User: The target is a putative enzyme inhibitor from Euphorbiaceae, and the binder is a 70-residue minibinder.
Target sequence: MEPYNNLKKPLIASFFLLINFAHAFSASTPSSEDPTKTTFIVRPLLKEPPSSEDIYKKSHSVPAVAVSGTTKPNPQLKKICDKTDYPSLCLSSITPFFTGKTEIISVLRMAIDAAIKQTEVAISAAQKIVNSSNNPPETASILQDCIETYTDAIDNFHSAEEAIPEKDIGTINTMLSAAVADYETCNDESGGSSPMTSYGEKLVNMTSNCLVIASLIK
Starting binder: RIIIFDNDPMSDDDFEELIELLSDVGQRNNRRIRKAAYKIVARLVKTSPDPNSPRARALQKLKDEIEARQ

The predicted pose of the binder on its target:
Amino acid sequence: MEPYNNLKKPLIASFFLLINFAHAFSASTPSSEDPTKTTFIVRPLLKEPPSSEDIYKKSHSVPAVAVSGTTKPNPQLKKICDKTDYPSLCLSSITPFFTGKTEIISVLRMAIDAAIKQTEVAISAAQKIVNSSNNPPETASILQDCIETYTDAIDNFHSAEEAIPEKDIGTINTMLSAAVADYETCNDESGGSSPMTSYGEKLVNMTSNCLVIASLIK
Amino acid sequence: RIIIFDNDPMSDDDFEELIELLSDVGQRNNRRIRKAAYKIVARLVKTSPDPNSPRARALQKLKDEIEARQ
């Protein structure tokens, strides 16, 4: 019987990843590239792709020449992002926050900051819809509930960031998973038919990337 | 959507460690952390394909314990 405390931290991080993202598909494997279509269940509801670069990376469509103006990503950031289930989204979402620091802790904070910003964008969009006239009452009620749960997700992200200096992996994973639950609560309430659905799907994917990056903390 | 119930690669020992982790987090002094743990356990219970399975019952018990401490 050995002291498992240090060895159990990576295993417990894997539990949170498995809980949140291994639906109906085999668990994500850290082995070589496995283009499992199951992680890419394409929903027609995902109408706002994160960016053309994200579509390009996810689809494996390779145009002959990439659009100009795109610089090569930092090799170490790309190496971290390639471990996530959404590598193009990982790169595109972190790049605006990228300080040049490639330590896992620094990359995780930047990924969380990107998720917070995208959540604020989603809340702002929902507020504009609520403030317009002629919303059906059920739609307005769903959007108000979603604004509340998305606000809760931001608070959960802040709590995850506060746990980073002490490397409290249990708290980091718990708070990130709670943010996923917040987004999925909104989606469940709407049955996938609210204006928030595409925002929620992107945010779940961004938070999945955060969970993978957190799992790399030693 | 949650692999801990069907064809779950998670062993019974690993599931018990998950329960212990969520119980520990669900008993912390920080209310937001406790609320997050409750939310996770509540979602695991809700998405269980068989609420009478041993794992679903353990999750329901944990959910009730966290709720009682709120």
């Amino acid at each position: 019987m050995e002291p498992y405390n240090n060895l159990k931290k990576p295993l417990i991080a894997s539990f949170f990843l498995l809980i949140n993202f291994a639906h109906a598909f085999s668990a994500s494997t850290p082995s070589s590239e496995d283009p499992t279509k199951t992680t890419f269940i394409v929903r027609p509801l995902l109408k706002e792709p994160p960016s053309s670069e994200d579509i390009y990376k996810k689809s494996h469509s390779v145009p002959a020449v990439a659009v100009s103006g795109t610089t090569k990503p930092n090799p170490q950031l790309k190496k971290i992002c390639d471990k996530t289930d959404y590598p193009s989204l990982c790169l595109s979402s972190i790049t605006p926050f990228f300080t040049g620091k490639t330590e896992i802790i620094s990359v995780l904070r930047m990924a969380i900051d990107a998720a917070i910003k995208q959540t604020e964008v989603a809340i702002s969009a929902a507020q504009k819809i609520v403030n317009s006239s002629n919303n059906p009452p059920e739609t307005a009620s769903i959007l108000q509930d979603c604004i509340e749960t998305y606000t809760d997700a931001i608070d959960n992200f802040h709590s995850a960031e506060e746990a980073i200096p002490e490397k409290d992996i249990g708290t980091i994973n718990t708070m990130l998973s709670a943010a996923v639950a917040d987004y999925e609560t909104c989606n469940d309430e709407s049955g996938g038919s609210s204006p928030m659905t595409s925002y929620g799907e992107k945010l779940v994917n961004m938070t999945s990337n955060c969970l993978v990056i957190a799992s790399l903390i030693k | 959507r949650i692999i801990i119930f069907d064809n779950d690669p998670m062993s019974d020992d690993d599931f018990e460690e998950l329960i212990e982790l969520l119980s520990d987090v669900g008993q912390r002094n920080n209310r937001r952390i406790r609320k997050a743990a409750y939310k996770i356990v509540a979602r695991l219970v809700k998405t269980s394909p068989d609420p009478n399975s041993p794992r679903a019952r353990a999750l329901q018990k944990l959910k009730d314990e966290i709720e009682a401490r709120q």
Every structure and every binding outcome discussed here is computed; nothing has been measured. The first step makes two substitutions in the binder: Ile3Ala in the opening loop and Ile40Val in helix 2. Does this variant lose affinity for the target?

Advisor: No, it is predicted to gain affinity, and by a large margin, so it becomes the incumbent. Ile3 only grazes the target's His23, and Ala3 makes no lasting contact. Ile40 lies against the target's Thr174, Ser177 and Ala178; the shorter Val40 keeps the last two. The binder also shifts, bringing its Leu21 and Val25 against the target's Gly170. Better-fitting small side chains may contribute, but the contacts don't fully explain so large a gain, and the two substitutions aren't separated.

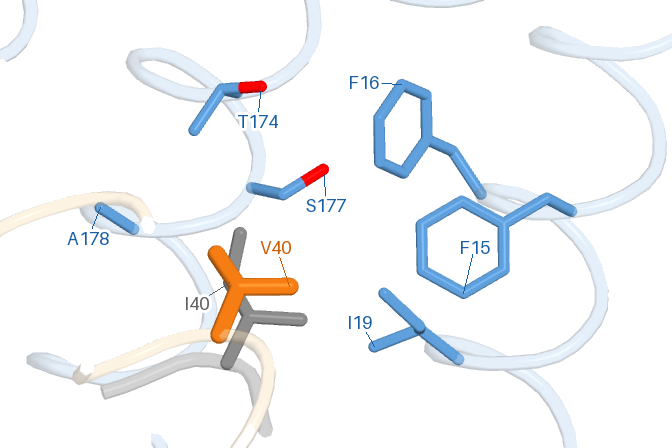
Ile40Val, with the old side chain in gray, the new one in orange and the target's residues, including Thr174, Ser177 and Ala178, in blue. Only one of the repeated predictions is pictured each time, with dashes for its possible hydrogen bonds; the description keeps to bonds found in a majority of the models.

User: On that incumbent, the next step combines Leu21Met in helix 1, Arg28Ser in the loop after it, and Arg32Gln in helix 2. What is the predicted effect on complex formation?

Advisor: Complex formation is predicted to be about as favourable as before, so the incumbent stays. That is notable, because charge is given up twice. Arg28 has a salt bridge to the target's Asp168 and a hydrogen bond to its Thr171; Ser28 has neither. Arg32 bridges the target's Asp152 and Asp155, while Gln32 keeps only the hydrogen bond to Asn156. Met21 still rests on Gly170. The binder's Ile33 gains contact with the target's Met175, which may offset some of the loss.

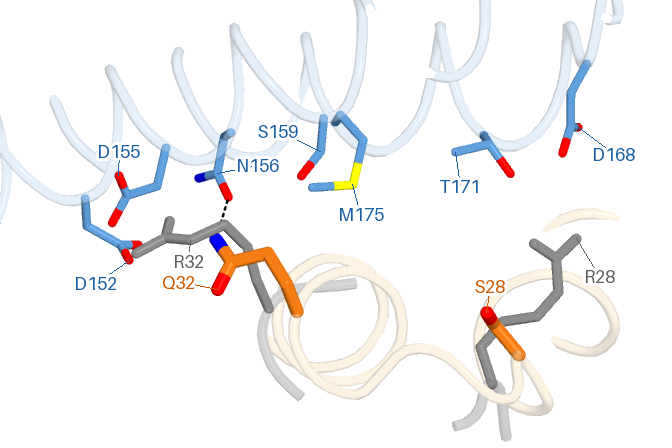
Arg32Gln and Arg28Ser, near the target's Asp152, Asp155, Asn156, Asp168 and Thr171.

User: Still from the same incumbent: Leu22Gln in helix 1, Arg28Phe in the loop and Arg43Val near the end of helix 2. Up, down or flat for binding?

Advisor: Down, by a wide margin in the predictions, and the incumbent stays. No reliable placement emerges for this variant, so its new contacts can't be read. In the incumbent, Leu22 only grazes the target's Thr174, but Arg28 pairs with Asp168 and Arg43 with Glu184 and Asp188. Phe and Val can't form those charge pairs, a plausible part of the problem, though the three substitutions are not tested apart.

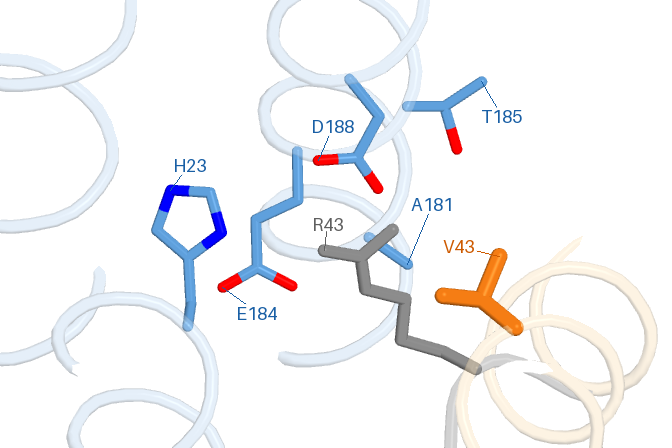
Arg43Val, laid onto the earlier design's pose, near the target's Ala181, Glu184 and Asp188.

User: Now Leu21Met and Arg28Ser together, with Arg32 left in place. Would that hurt how the binder sticks to the target?

Advisor: Probably not; no real effect is predicted, and the incumbent is kept. Met21 holds on to the target's Gly170 but gives up Ile12, and Ser28 again loses the links to Asp168 and Thr171. Since this pair scores level both with and without Arg32Gln, that third substitution shows no clear cost in this setting. Met is flexible and greasy like Leu, which probably makes it an easy replacement at position 21.

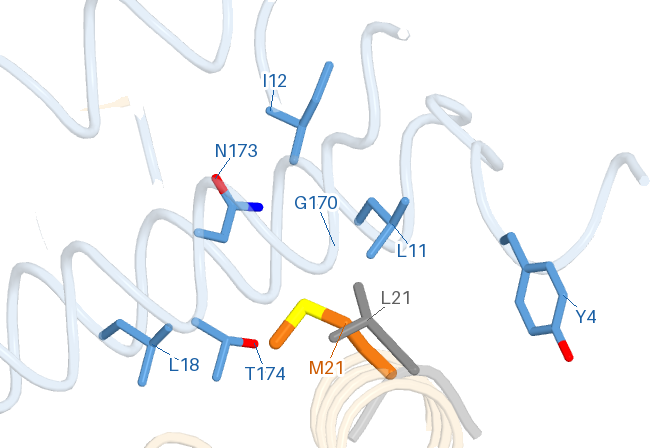
Leu21Met, near the target's Ile12, Gly170 and Thr174.

User: The next step stays in helix 2, with Ala37Tyr and Lys39Asp. Is this variant worth pursuing for binding?

Advisor: No, it is predicted to bind much worse, and the incumbent stands. The model finds no trustworthy pose. Before the change, Ala37 just touches the target's Thr174, while Lys39 bridges Asp152 and Asp182 and lies along Ala178 and Ala181. Asp39 would put a negative charge where the target is already negative, so repulsion is a likely contributor. The bulky Tyr37 may matter too; the step can't divide the blame.

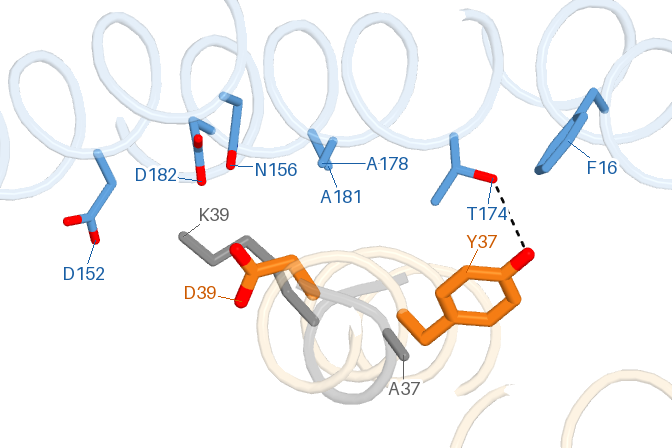
Lys39Asp and Ala37Tyr, near the target's Asp152, Thr174, Ala178 and Asp182.

User: Met10Tyr in the binder's first loop is paired with Arg43Leu in helix 2. Does this variant lose affinity for the target?

Advisor: Yes, a plain loss of affinity is predicted, so the incumbent remains. Met10 rests on the target's Phe15, whereas Tyr10 only brushes Leu18. Leu43 keeps the contact with Ala181 but loses the salt bridges to Glu184 and Asp188, as an uncharged side chain must. The binder's Lys39 also touches less of the target after a shift in pose. Either substitution could be responsible.

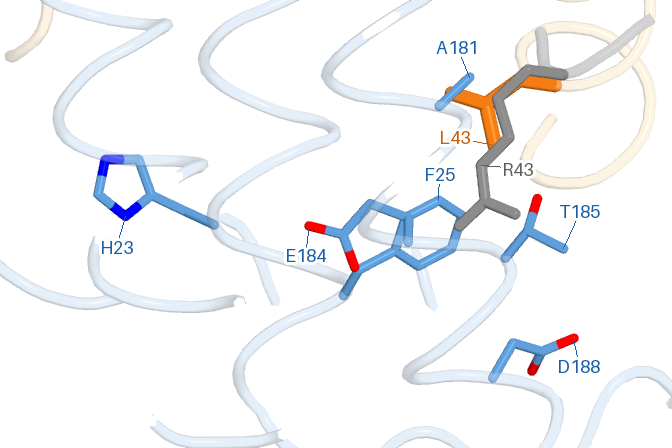
Arg43Leu, near the target's Ala181, Glu184 and Asp188.

User: Three substitutions follow: Arg32Lys and Ala37Pro in helix 2, and Arg55Gln in helix 3. What is predicted for complex formation?

Advisor: Complex formation is predicted to be strongly disfavoured, and the incumbent stays. Lys32 keeps the positive charge yet only skims the target's Asp155, Ser159 and Met175, losing the salt bridges and the hydrogen bond to Asn156. Pro37 actually rests more firmly on Thr174, but proline tends to disrupt a helix, which may be the larger issue. Position 55 makes no lasting contact before or after.

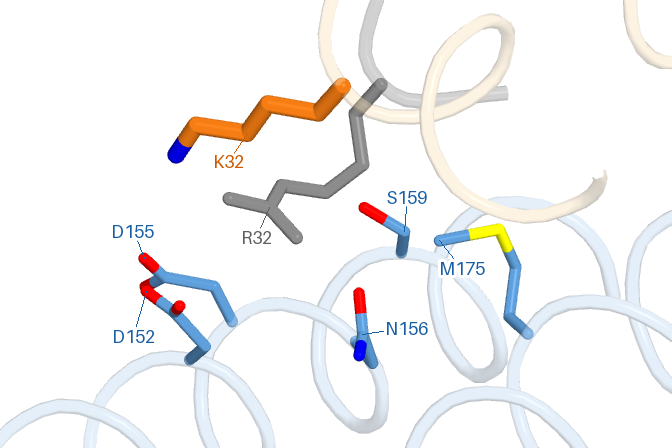
Arg32Lys, near the target's Asp152, Asp155, Asn156 and Met175.

User: Next come Asp14Tyr at helix 1 and Lys35Arg in helix 2. Up, down or flat?

Advisor: Flat, according to the predictions, so the incumbent is unchanged. Asp14 lies against the target's Leu11, and Tyr14 makes only light contact with Leu7 and Leu11. Lys35 hovers near the target's Asp152, while Arg35 forms a salt bridge with it. Arg and Lys carry the same charge, so a small effect at 35 is unsurprising, though gains and losses could also be cancelling.

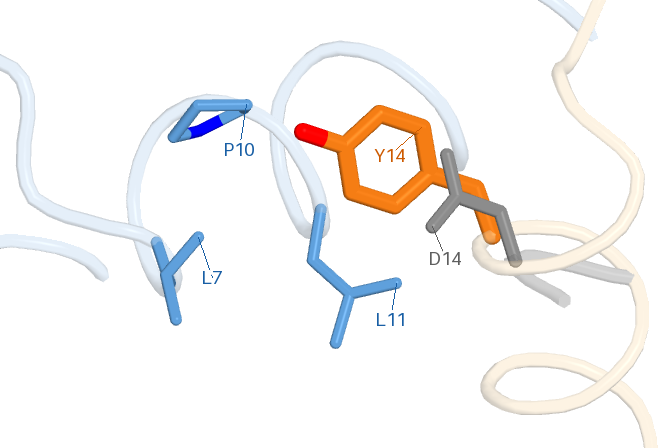
Asp14Tyr, near the target's Leu7, Pro10 and Leu11.

User: Asp8Asn in the first loop is joined by Arg43Ser in helix 2. Would this hurt how the binder sticks?

Advisor: Likely not; binding is predicted to stay about level, and the incumbent holds. Position 8 has no lasting contact in either version. At 43, the salt bridges to the target's Glu184 and Asp188 go, but Ser43 forms a hydrogen bond to Glu184. Keeping a polar partner for that acid may soften the loss of charge, something Leu43 and Val43 could not do in their steps.

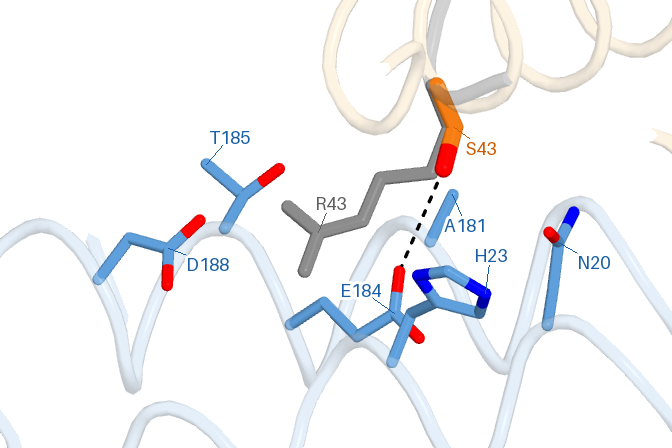
Arg43Ser, near the target's Ala181, Glu184 and Asp188.

User: Two helix 2 positions change next: Arg32Gly and Ala36Leu. Is the variant worth pursuing?

Advisor: Not on these predictions: it is expected to bind far worse, and the incumbent stays. No dependable pose is found. Arg32 had bridged the target's Asp152 and Asp155 and bonded to Asn156; Gly has no side chain to do any of that. Ala36 sits against the target's Met175, where the larger Leu may be hard to fit. The two effects remain tangled.

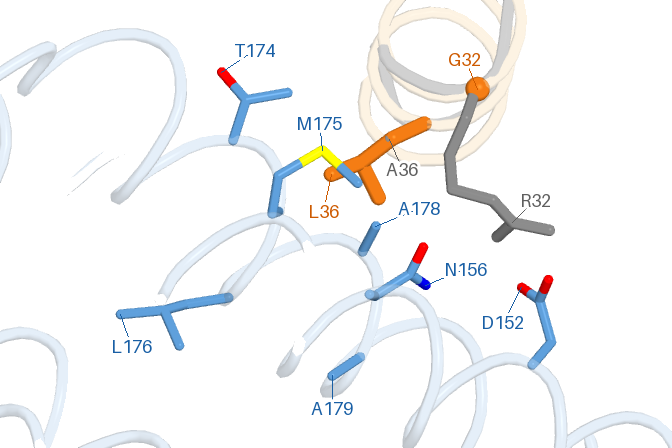
Arg32Gly and Ala36Leu, laid onto the earlier design's pose, near the target's Asp152, Asn156 and Met175.

User: Helix 2 again, with Ala36Glu, Lys39Ala and Thr47Ser. Does this variant lose affinity?

Advisor: Yes, a large loss is predicted, and the incumbent is retained. Once more the placement is unreliable. Glu36 would set a charge where Ala36 meets the target's Met175, and Ala39 can't replace Lys39's salt bridges to Asp152 and Asp182. Both changes move the binder away from the positive charge that suits this acidic surface, a likely factor. Thr47 only grazes Ala22. No single substitution is isolated.

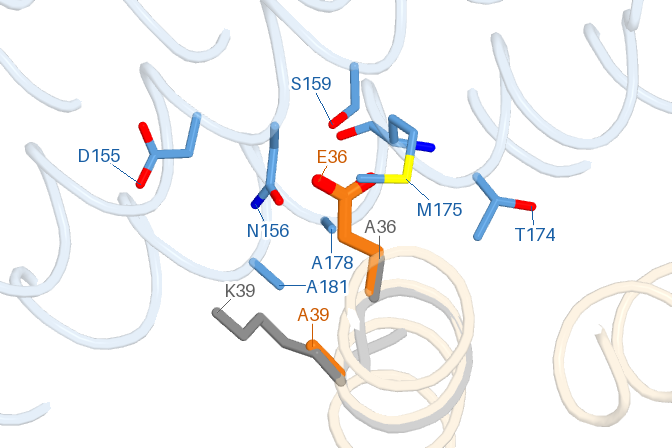
Lys39Ala and Ala36Glu, laid onto the earlier design's pose, near the target's Asp155, Met175, Ala178 and Ala181.

User: This step takes Glu17Asp in helix 1, Ile33His in helix 2 and Ser48Ala in the loop beyond it. What is the predicted effect on complex formation?

Advisor: Complex formation is predicted to be favoured, a plain improvement, and this variant becomes the incumbent. His33 still rests on the target's Thr171, as Ile33 did. Asp17 gives up light touches to Tyr4, Lys8 and Leu11, and position 48 has no lasting contact either way. Val25 and Lys39 even lose a contact each. The contacts therefore don't explain the gain, and it belongs to the three substitutions together.

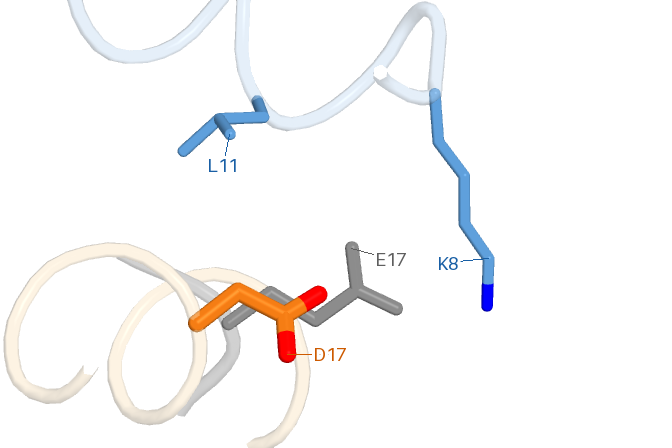
Glu17Asp, near the target's Lys8 and Leu11.

User: From the new incumbent: Leu22Gly in helix 1, with Arg32Asn and Leu44Asn in helix 2. Up, down or flat?

Advisor: Down, and far down in the predictions, so the incumbent stays. The binder settles in a different pose. Asn32 merely brushes the target's Ser159 and Met175, without the salt bridges to Asp152 and Asp155. Leu44 had rested on the target's Leu18, and polar Asn44 makes no lasting contact; Gly22 makes none either. Losing charge and greasy surface together is a reasonable explanation, but not a separable one.

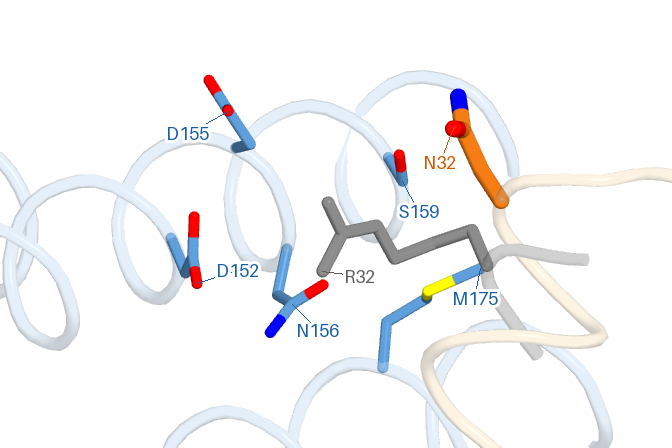
Arg32Asn, near the target's Asp152, Asp155, Asn156 and Met175.

User: Leu18Val and Leu21Gln in helix 1 are now combined with Arg32Asn in helix 2. Would that hurt binding?

Advisor: Yes, it's predicted to hurt, plainly, and the incumbent remains. Val18 still meets the target's Phe15. Gln21 keeps Gly170 but loses Phe15, an aromatic ring that a polar side chain suits less well than Leu does. Asn32 only touches Met175 lightly, and the shifted pose also costs Lys35 and Lys39 their salt bridges to Asp152. The weakened charge pairing is a likely contributor.

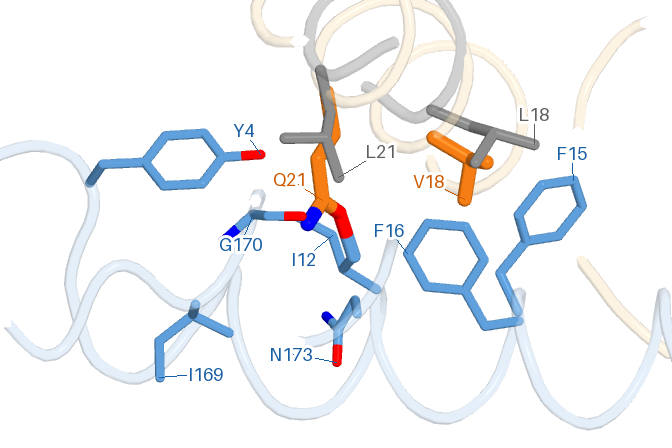
Leu21Gln and Leu18Val, near the target's Phe15, Phe16 and Gly170.

User: Next, Arg1Ile and Ala3Gly in the opening loop, plus Arg32Ile in helix 2. Is this variant worth pursuing?

Advisor: No, much worse binding is predicted, and the incumbent stays. There is no pose to trust. Arg1 and Ala3 only graze the target's Asn20 and Leu17, so they had little contact to lose. Arg32 had far more: bridges to Asp152 and Asp155 that an uncharged, greasy Ile can't make. That points towards position 32 without proving it.

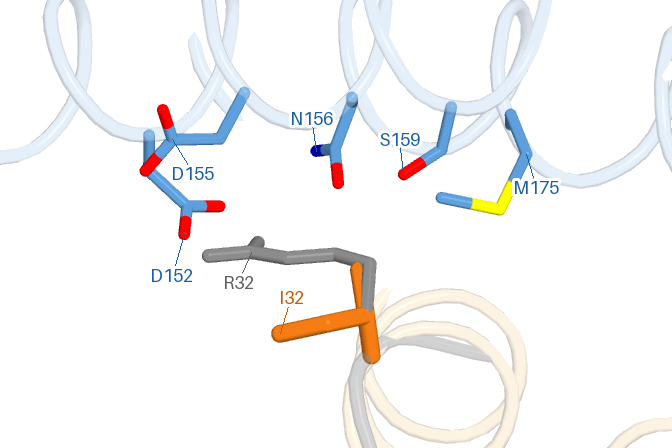
Arg32Ile, laid onto the earlier design's pose, near the target's Asp152, Asp155 and Asn156.

User: Arg1Ser at the very start of the binder goes with Pro49Lys in the loop after helix 2. Does the variant lose affinity?

Advisor: No, affinity is predicted to be essentially preserved, and the incumbent is kept. Arg1 has just a faint touch on the target's Asn20, and Ser1 has no lasting contact. Position 49 is free of the target in both versions. With so little at stake in either place, a level result is what the contacts would suggest.

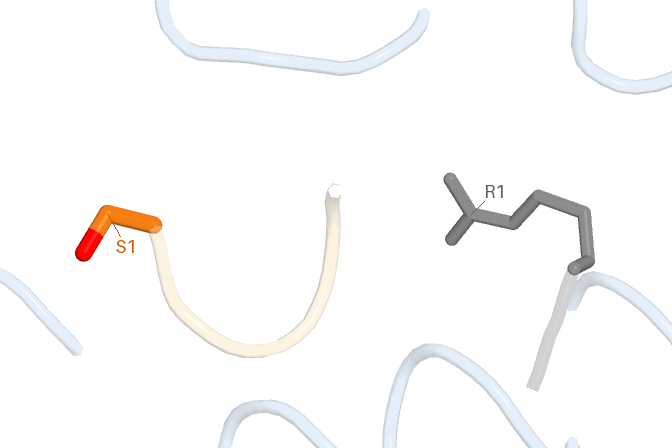
Arg1Ser, with the old binder laid onto the new pose; no target residue is close enough to be drawn.

User: Three larger, greasier side chains come next: Arg1Met and Ala3Leu in the opening loop, and Asp17Phe in helix 1. What happens to predicted complex formation?

Advisor: It is predicted to be disfavoured, a plain drop, so the incumbent stays. Yet contact increases: Leu3 rests on the target's Ile19, Phe17 lies on Lys9, and Met1 brushes Leu18, His23 and Ile41. The contacts don't explain the drop. They do show that more touching need not mean better predicted binding.

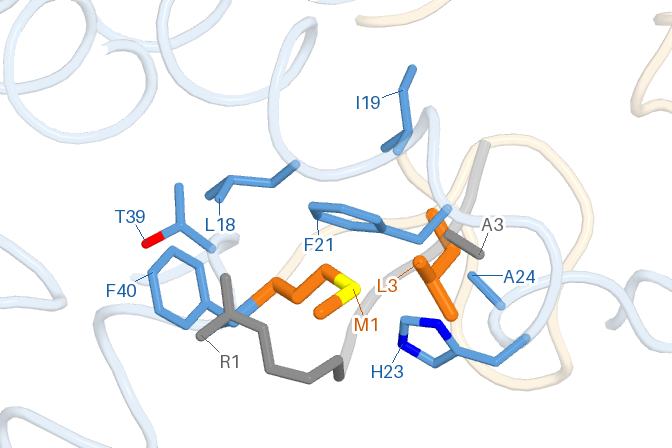
Arg1Met and Ala3Leu, with the old binder laid onto the new pose, near the target's Leu18, Ile19 and His23.

User: And Glu20Phe in helix 1, Arg28His in the loop and His33Tyr in helix 2: up, down or flat?

Advisor: Down, plainly, in the predictions, and the incumbent holds. His28 loses both the salt bridge to the target's Asp168 and the hydrogen bond to Thr171. Tyr33 keeps Thr171 and adds Met175, while Phe20 gives up a light touch on Tyr4. The lost charge pair may contribute, but Ser28 was tolerated earlier, so it is unlikely to be the whole story.

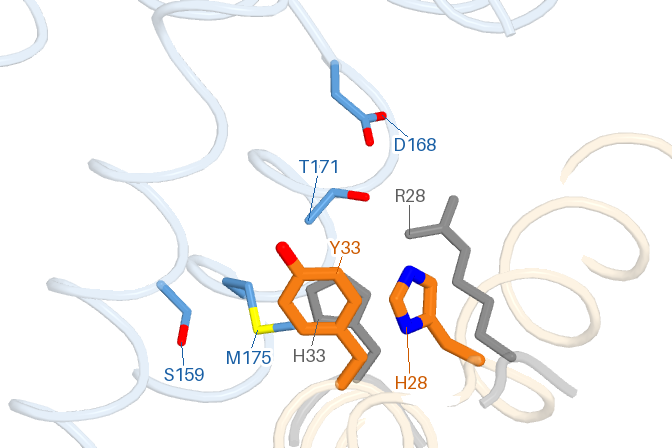
His33Tyr and Arg28His, near the target's Asp168, Thr171 and Met175.

User: Which design is the overall best, and how does it differ from the start?

Advisor: It is the one carrying Ile3Ala, Ile40Val, Glu17Asp, Ile33His and Ser48Ala, and it is predicted to bind far better than the starting design.
Final binder: RIAIFDNDPMSDDDFEDLIELLSDVGQRNNRRHRKAAYKVVARLVKTAPDPNSPRARALQKLKDEIEARQ

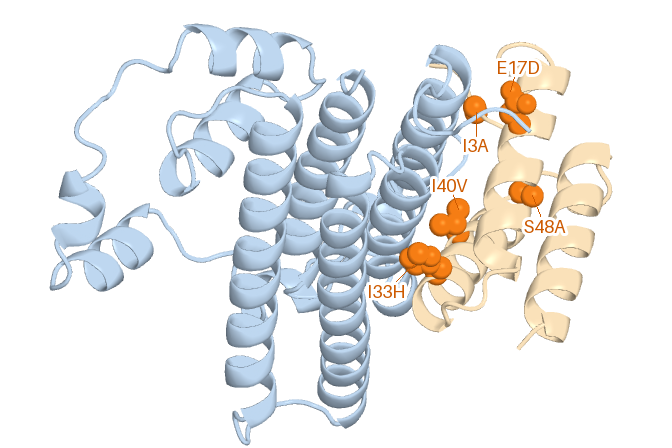
The whole final complex, with the target in pale blue, the binder in pale orange and the side chains that differ from the start as orange spheres.

User: What, then, does this target want from a binder?

Advisor: The predictions favor a positively charged helix 2 facing the target's acidic residues. Arg32 pairs with Asp152 and Asp155, Lys35 with Asp152, Lys39 with Asp152 and Asp182, and Arg43 with Glu184 and Asp188. Arg32 looks the most valuable: Lys, Gly, Asn and Ile all appear in losing steps, though always with other substitutions, and Gln passed once without visible cost. At 39, avoid Asp and Ala. At 43, Ser is tolerated, while Val and Leu appear only in losing sets. Arg28 reaches Asp168, but Ser can stand in for it; Phe and His came with losses.

Helix 1 supplies the greasy side, with Leu18, Leu21 and Val25 near the target's Phe15, Gly170 and Thr174. Met works at 21; Gln fell in a mixed step. Met10 and Leu44 are also best left greasy, on similarly mixed evidence.

Between the charges, keep side chains compact: Ala36 against Met175, Ala37 beside Thr174, and Val40 on Ser177 and Ala178. Larger or charged replacements at 36, and Tyr or Pro at 37, appear only in steps predicted to fail badly. His33 suits Thr171 in the best design. Positions 8 and 49 seem free to vary, and so does position 1 if it stays polar.